The target is small ribosomal subunit protein bS6 from a Poribacteria bacterium.

Target sequence: MRRLYETIFIINPDSENAVFEQTIADVRNLIESNGYEVKKLDPWGRRRLAYEVKGHTEGYYVLMVFESEPDFIEQLQRHYRITESIIKYMVVNFEGNLTQPLPEAAENQTEEVSNIEQGSEGVEK

Starting nanobody, numbered sequentially along the chain: DVQLVESGGGLVQPGGSLRLSCAASGDISSILSMGWYRQAPGKQRELVATISQDGYTFYADSVKGRFTISRDNAKNTVYLQMNSLRPEDTAVYYCNATVPGDGIYYDDYWGQGTLVTVSS

Predicted structure:
């Protein structure tokens, strides 16, 4: 059964623009090549991190909302883990529709999909 | 806050063209990306096109080659040029802006929508 998911991945801010574009394209292509649909794709650009990650105080943030089967999520997270340009990532259930904002700071993540895994080193939301 | 005002919708014959506009006002310096979504009767709202502040564009497969998103930063306006329109493009088109919150949090802002009807 397909569900909506939200993912944010953060790209090494010292990367060249071609790397930003390729990293985004690779994630989009991974989702679409598995027969799934990207519902929202927002490259936010460079933003400060809450604390240092892998020697960086900034990262290049990208948001995607997509529809997939739950068993695809492990494949997406594996892609993130092996992609050296990605310094931090998360995947959560998208509990609203596409028109609803994320809840304010009181509830930062949803863990409704079993075994959803955050892949980051030294960073907590 | 950000306010979005869409315009340019209307009735058009198949094969025709329309240009939608979305003017942004308010705290616009914080906008990270803007985009167009559409909702046909009885269907879920779907992505049409997005454009980031640094110029990256993304299109739904169903509109690639026919629609073009662009941005005029001097006017704080995003456009959707729709060419080769088909009856299945009939929908209410909504403008969206994404504004950062703290950390990974964000807010979406939406316009009121503009109706596009492509009649055969």
């Amino acid at each position: 059964m397909r569900r909506l998911y939200e993912t944010i991945f953060i790209i090494n801010p010292d990367s060249e623009n071609a790397v930003f574009e390729q990293t985004i394209a690779d994630v989009r292509n991974l989702i679409e090549s598995n027969g799934y649909e990207v519902k929202k794709l927002d490259p936010w650009g460079r933003r400060r991190l809450a604390y240092e990650v892998k020697g960086h105080t900034e990262g290049y943030y990208v948001l995607m909302v997509f529809e997939s089967e739950p068993d695809f999520i492990e494949q997406l997270q594996r892609h993130y883990r092996i992609t050296e340009s990605i310094i931090k990532y998360m995947v959560v259930n998208f509990e609203g529709n596409l028109t609803q904002p994320l809840p304010e700071a009181a509830e930062n993540q949803t863990e409704e999909v079993s075994n959803i895994e955050q892949g980051s080193e030294g960073v907590e939301k | 806050d950000v306010q979005l005002v869409e315009s340019g919708g209307g009735l058009v014959q198949p094969g025709g063209s329309l240009r939608l506009s979305c003017a942004a006002s308010g705290d616009i310096s914080s906008i990270l990306s803007m985009g167009w979504y559409r909702q046909a009767p009885g269907k879920q709202r779907e992505l049409v096109a997005t454009i980031s502040q640094d110029g990256y564009t993304f299109y739904a497969d169903s509109v690639k080659g026919r629609f073009t998103i662009s941005r005029d930063n001097a006017k704080n306006t995003v456009y959707l040029q729709m060419n080769s329109l088909r009856p299945e493009d009939t929908a209410v088109y909504y403008c969206n802006a994404t504004v950062p919150g703290d950390g990974i949090y964000y807010d979406d802002y939406w316009g009121q929508g503009t109706l596009v009807t492509v009649s055969s």

All structures and binding changes described here are computational predictions, not measurements.

## Step 1: Y106I and D107R

The Y106I/D107R variant is predicted to bind less well than the starting design, which remains the baseline. In the binder's CDR3, Tyr106 hydrogen-bonds to target Glu6 and packs against Trp44, Leu63 and Leu102, while Asp107 only grazes target Pro101. The variant has no reliable pose. Isoleucine lacks both the ring and the hydroxyl, so the change at the better-connected position 106 is the likelier cause.

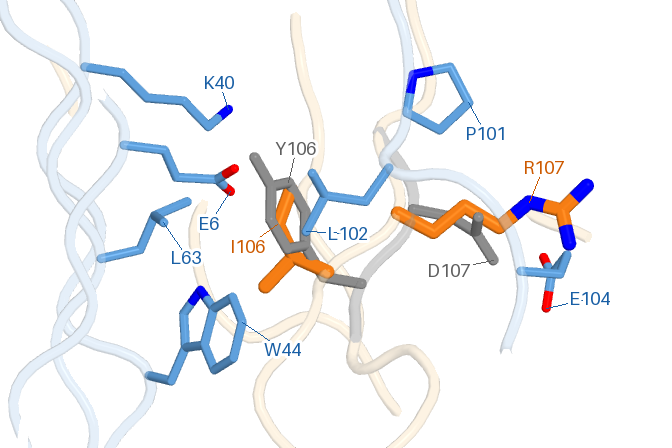
Y106I and D107R overlaid on the baseline pose near target Glu6, Trp44, Leu63 and Pro101, with old side chains gray, new ones orange and target residues blue. Here and below, any dashes link polar atoms that lie close in one sampled model; some don't hold up in repeat predictions, and the text doesn't count them.

## Step 2: G101S and D107E

The modelled outcome of G101S with D107E is no real change in binding, and neither is kept. Binder position 101 makes no persistent contact as glycine or serine, and Glu107 gives up the marginal contact with target Pro101. Binder Asp54 gains a salt bridge to target Arg46 without evident benefit. These two CDR3 positions appear to tolerate modest changes.

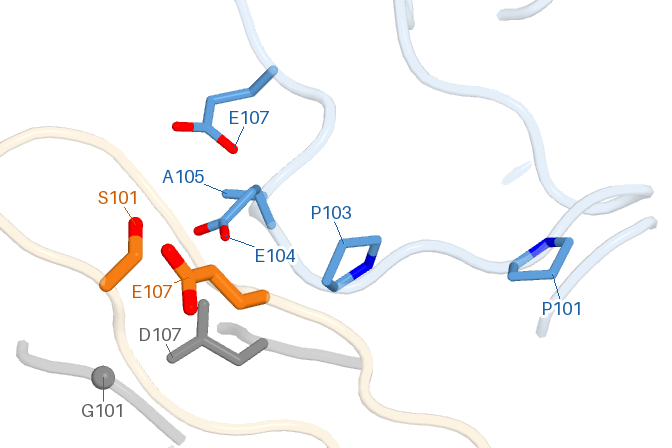
G101S and D107E with target Pro101, Glu104 and Ala105.

## Step 3: S33K and T98P

For S33K with T98P, binding is expected to be weaker than the baseline's. Binder Ser33 (CDR1) hydrogen-bonds to target Asp42, and Thr98 (CDR3) hydrogen-bonds to target Lys40 and Asp42 while packing on Trp44. The variant cannot be placed with confidence. Lysine complements Asp42 in charge but may be too long, and proline removes a hydroxyl and constrains the backbone.

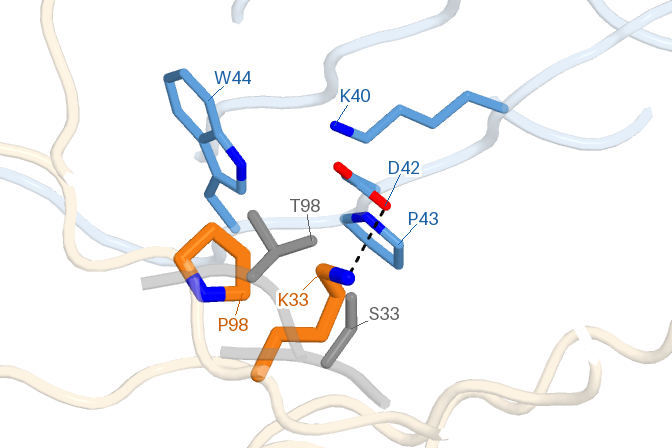
S33K and T98P with target Lys40, Asp42 and Trp44.

## Step 4: Y106R and D108Y

Computed affinity after Y106R and D108Y is reduced, and no dependable pose emerges. Arginine could in principle pair with target Glu6, but it brings charge to the largely hydrophobic patch that Tyr106 covers. Binder Asp108 forms a salt bridge with target Lys40, which tyrosine cannot replace, although the mutation would remove an unfavorable charge near target Asp42. Either substitution could be responsible.

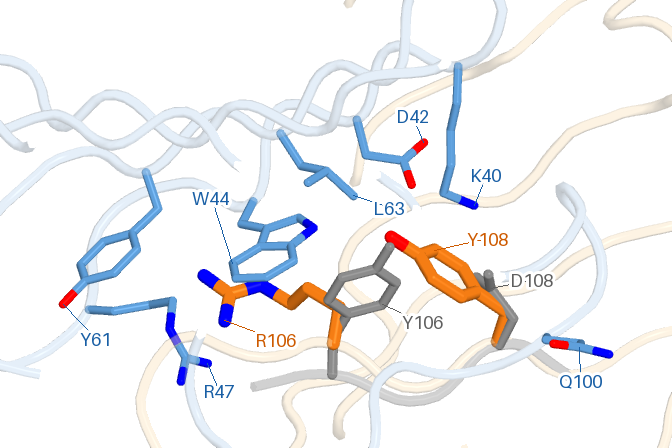
Y106R and D108Y overlaid on the baseline pose near target Lys40, Asp42, Trp44 and Leu63.

## Step 5: S33L and F58L

The S33L/F58L variant is predicted to bind less tightly than the baseline, and its position on the target is uncertain. Leucine at binder position 33 cannot reproduce the serine's hydrogen bond to target Asp42. In CDR2, Phe58 lies against target Arg28 and Leu41, and a flat aromatic ring may cover this pair better than a branched side chain.

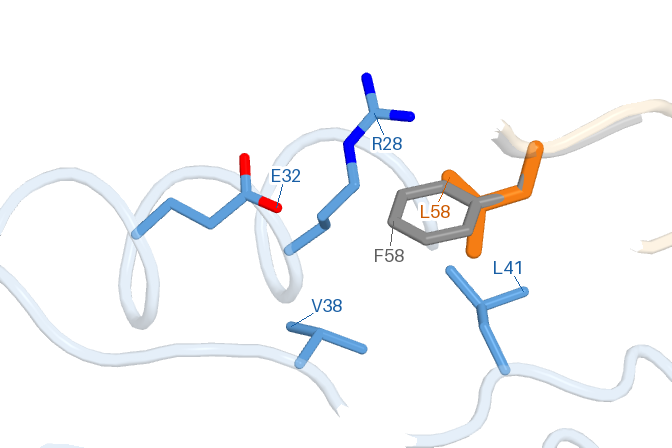
F58L overlaid on the baseline pose near target Arg28 and Leu41.

## Step 6: G101D and Y106L

Predicted affinity goes down with G101D and Y106L, and the binding mode is unresolved. Binder Gly101 has no lasting contact to lose, though aspartate adds charge and restricts the loop. Leucine preserves hydrophobic character at 106 but cannot hydrogen-bond to target Glu6, suggesting that hydrophobicity alone may be insufficient there.

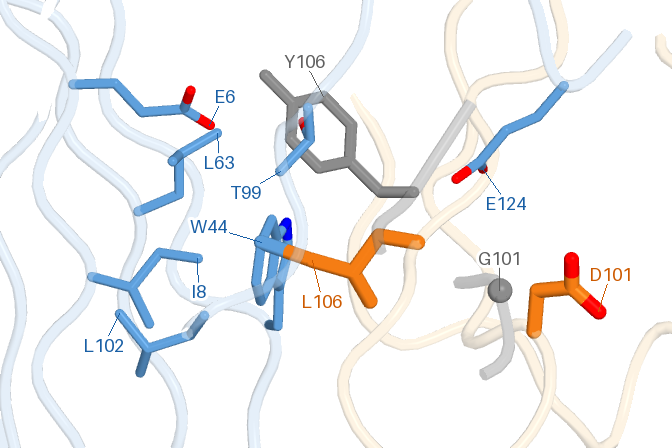
Y106L and G101D with target Glu6, Trp44, Leu63 and Leu102.

## Step 7: D54A and Y106F

The model judges D54A with Y106F detrimental and finds no convincing pose. Each mutation removes a hydrogen-bonding group: the carboxylate of CDR2 Asp54 engages target Tyr60, and the Tyr106 hydroxyl is the likely partner of target Glu6. Phenylalanine retains the ring, so the result hints that these polar contacts matter, without showing which matters more.

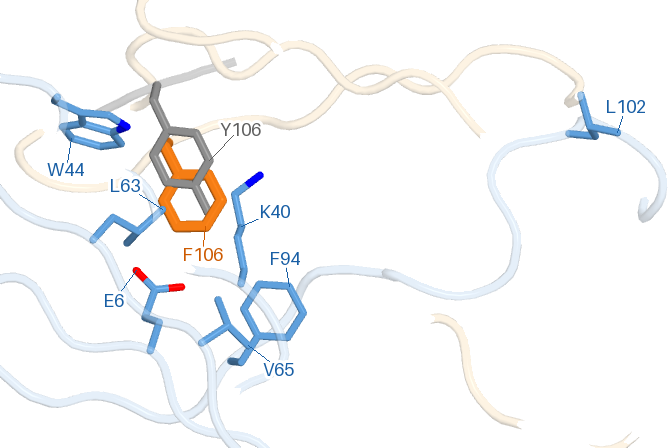
Y106F with target Glu6, Trp44, Leu63 and Leu102.

## Step 8: L32K and Y106M

The computed outcome of L32K with Y106M is a loss of binding. Binder Leu32 (CDR1) and Tyr106 both pack against target Trp44, so two of that ring's partners change at once, and the pose becomes unreliable. Lysine adds a charge, and methionine is flexible and lacks a hydroxyl. Both may be poorer matches for this surface.

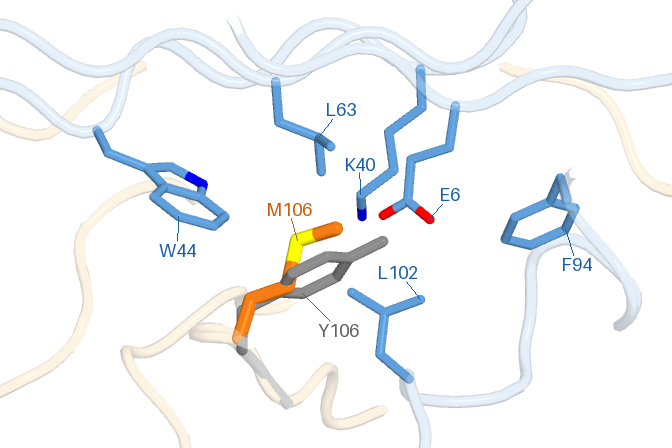
Y106M overlaid on the baseline pose near target Glu6, Trp44 and Leu63.

## Step 9: F58L and Y106N

With F58L and Y106N, binding is expected to fall below the baseline's, and no well-defined complex forms. The binder loses the rings that cover target Arg28 and Leu41 at one site and Trp44 and Leu63 at another. Asparagine can donate hydrogen bonds but is probably too short to stand in for tyrosine. Every replacement of Tyr106 so far fares worse, though always alongside a second mutation.

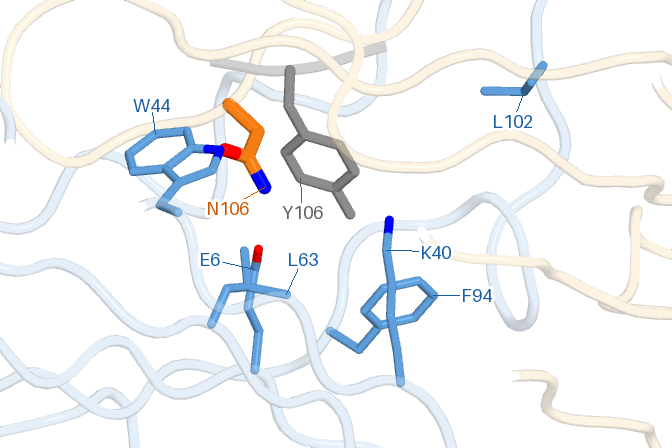
Y106N with target Glu6, Trp44 and Leu63.

## Step 10: F58M and D108G

Modelled affinity after F58M and D108G is lower, again without a trustworthy pose. Methionine keeps binder position 58 hydrophobic but offers no ring to target Arg28 and Leu41. Glycine eliminates the Asp108 salt bridge to target Lys40 and may loosen CDR3. The two effects cannot be separated.

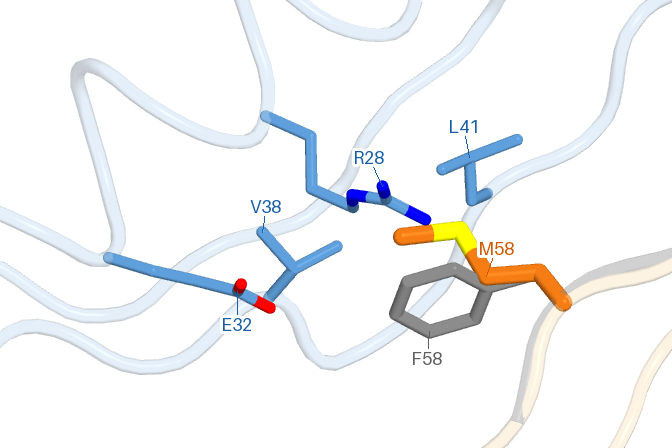
F58M overlaid on the baseline pose near target Arg28 and Leu41.

## Step 11: Y56L and D107R

The Y56L/D107R variant is predicted to bind much more tightly and becomes the baseline. In CDR2, Tyr56 packs on target Ile24 and Pro43, whereas Leu56 rests against Glu21. The pose shifts: binder Arg45 gains packing and a backbone-to-backbone hydrogen bond with target Leu98, and the backbone of binder Tyr59 hydrogen-bonds to target Arg28. Binder Ser33 loses its hydrogen bond to Asp42.

The smaller leucine may let the binder settle differently. Arg107 makes no stable contact, but its charge could suit the nearby acidic stretch of the target, so neither mutation can take sole credit. Its presence here also supports Y106I as the main liability in step 1.

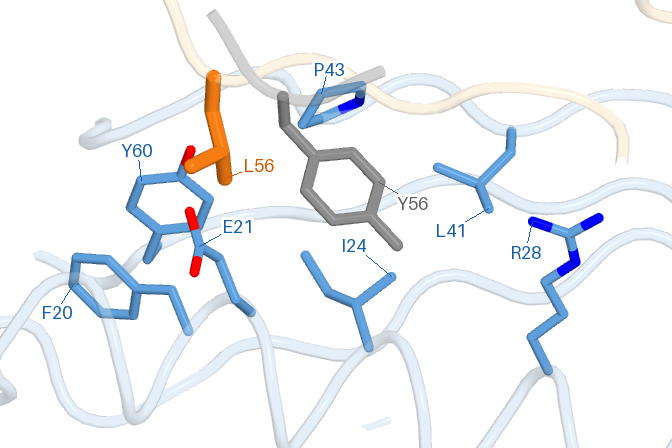
Y56L with target Glu21, Ile24 and Pro43.

## Step 12: S33Y and L56N

Predicted affinity drops sharply with S33Y and L56N, and the variant has no settled pose. Binder Ser33 now only brushes target Asp42, Pro43 and Trp44, but the space may be too small for tyrosine, as it may be for lysine and leucine. Asparagine also replaces the nonpolar surface that Leu56 presents to target Glu21.

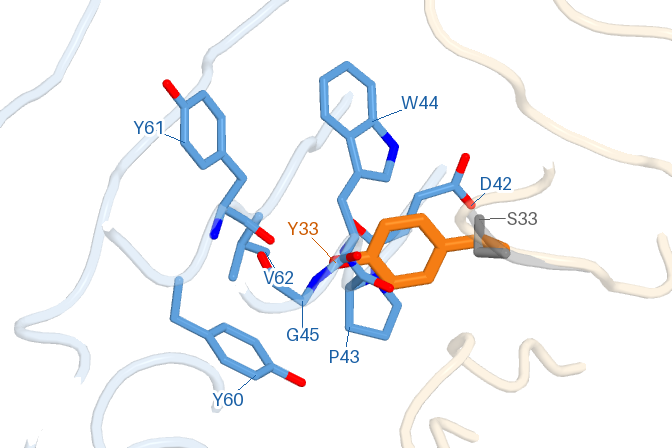
S33Y overlaid on the baseline pose near target Asp42, Pro43 and Trp44.

## Step 13: L32Y and S52P

The model rates L32Y with S52P strongly detrimental. Binder Tyr32 keeps the leucine's packing on target Trp44 and Arg47 and adds a hydrogen bond to Arg47. Pro52 packs on target Pro43 as the serine does, and binder Ser33 regains its bond to Asp42. These contacts do not explain the loss, although proline could strain CDR2.

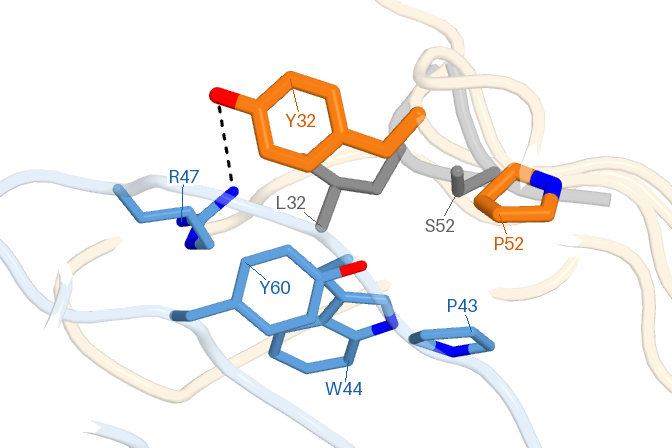
L32Y and S52P with target Pro43, Trp44 and Arg47.

## Step 14: S33T and Y105R

The predicted outcome of S33T with Y105R is a gain in binding, and both are carried forward. Where Ser33 makes only glancing contact, Thr33 packs on target Asp42 and hydrogen-bonds to the Pro43 backbone. Its added methyl group plausibly fills a small gap while preserving the hydroxyl. In CDR3, Tyr105 has no consistent partner in the baseline, whereas Arg105 packs on target Gln109, within a glutamate-rich segment that may favor positive charge. Both mutations could contribute.

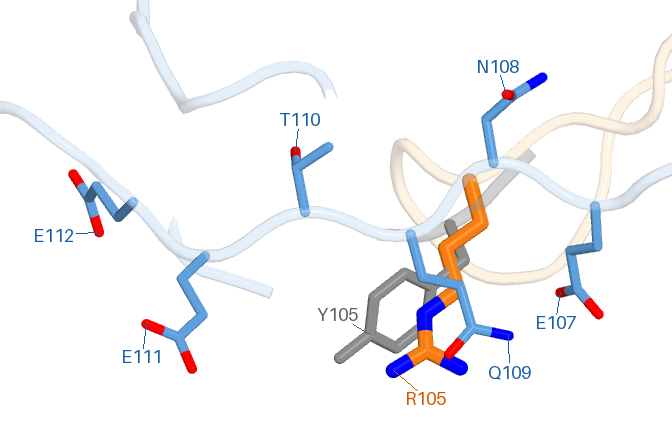
Y105R with target Glu107, Gln109 and Glu111.

## Step 15: T33S and F58D

For T33S with F58D, binding is expected to be far weaker than the baseline's. Binder Ser33 still packs on target Asp42 but loses the bond to the Pro43 backbone. Phe58 covers target Ile24, Leu41 and Pro43; Asp58 keeps only Leu41 of these and forms a salt bridge with Arg28. The backbone bond from binder Tyr59 to Arg28 disappears. Neither the salt bridge nor new packing by binder Leu47 and Leu56 compensates. Because earlier baselines tolerate Ser33, losing the ring is probably the larger cost.

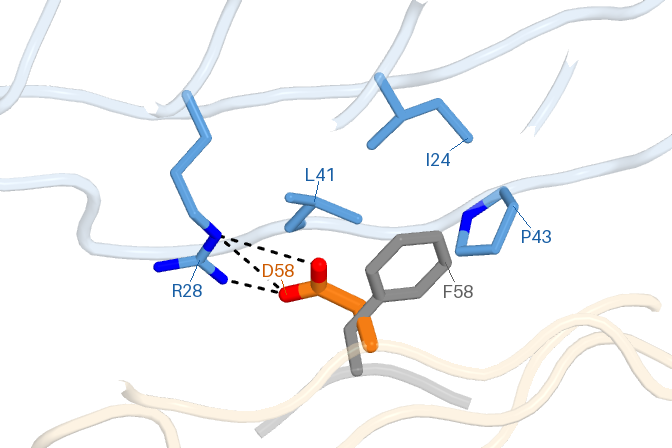
F58D with target Ile24, Arg28, Leu41 and Pro43.

## Step 16: P100A and G103L

Computed affinity improves with P100A and G103L, and both CDR3 mutations are kept. Binder position 100 only skims target Arg47 as either proline or alanine. Gly103 hydrogen-bonds to Arg47 through its backbone, whereas Leu103 packs against target Glu112. The added side-chain contact or a change in loop shape may account for the gain, but neither mutation is tested alone.

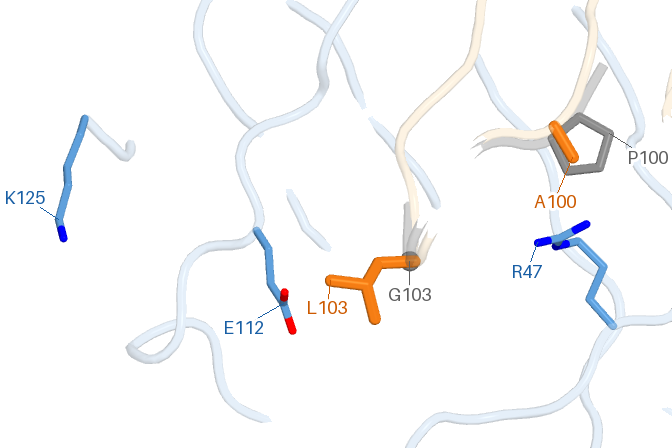
G103L and P100A with target Arg47 and Glu112.

## Final design and interface preferences

The best design carries S33T, Y56L, P100A, G103L, Y105R and D107R. It has a confidently modelled interface and is predicted to bind far better than the starting nanobody.

Final sequence: DVQLVESGGGLVQPGGSLRLSCAASGDISSILTMGWYRQAPGKQRELVATISQDGLTFYADSVKGRFTISRDNAKNTVYLQMNSLRPEDTAVYYCNATVAGDLIRYRDYWGQGTLVTVSS

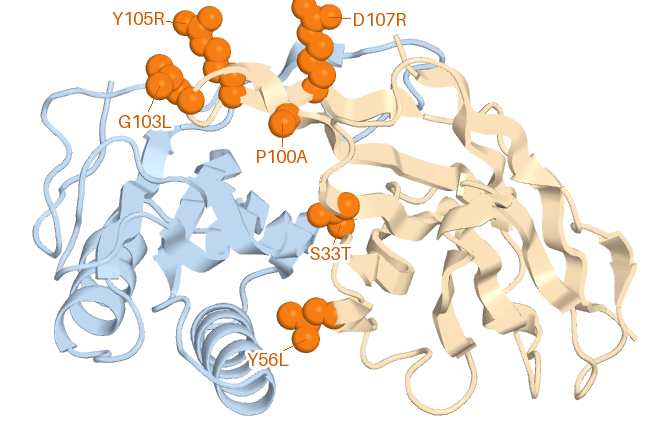
The final complex, with the target pale blue, the binder pale orange and side chains that differ from the start as orange spheres.

The predictions favor a binder that covers the target strand from Lys40 to Trp44 with both nonpolar packing and short polar side chains. Binder Leu32, Thr98 and Tyr106 surround target Trp44, with Tyr106 also packing on Leu63 and hydrogen-bonding to Glu6. Thr98 and Asp108 hold target Lys40, and a small hydroxyl-bearing residue, preferably threonine, suits position 33 beside target Asp42 and Pro43.

In CDR2, the favored arrangement is phenylalanine at 58 over target Arg28 and Leu41, leucine at 56 against Glu21, Pro43 and Tyr60, and aspartate at 54 bonded to Tyr60. Toward the target's acidic tail, CDR3 accepts nonpolar and positive side chains. In the final model, Leu103 meets target Glu112, Ile104 packs on Ile8, Tyr61, Met90 and Thr110, and Arg107 forms a salt bridge with target Glu107.

Because all mutations are tested in pairs, these preferences are inferences. The predictions argue against replacing binder Tyr106, Phe58 or Asp108, placing large residues at 33, introducing proline at 52 or 98, or trading broad packing for a single salt bridge.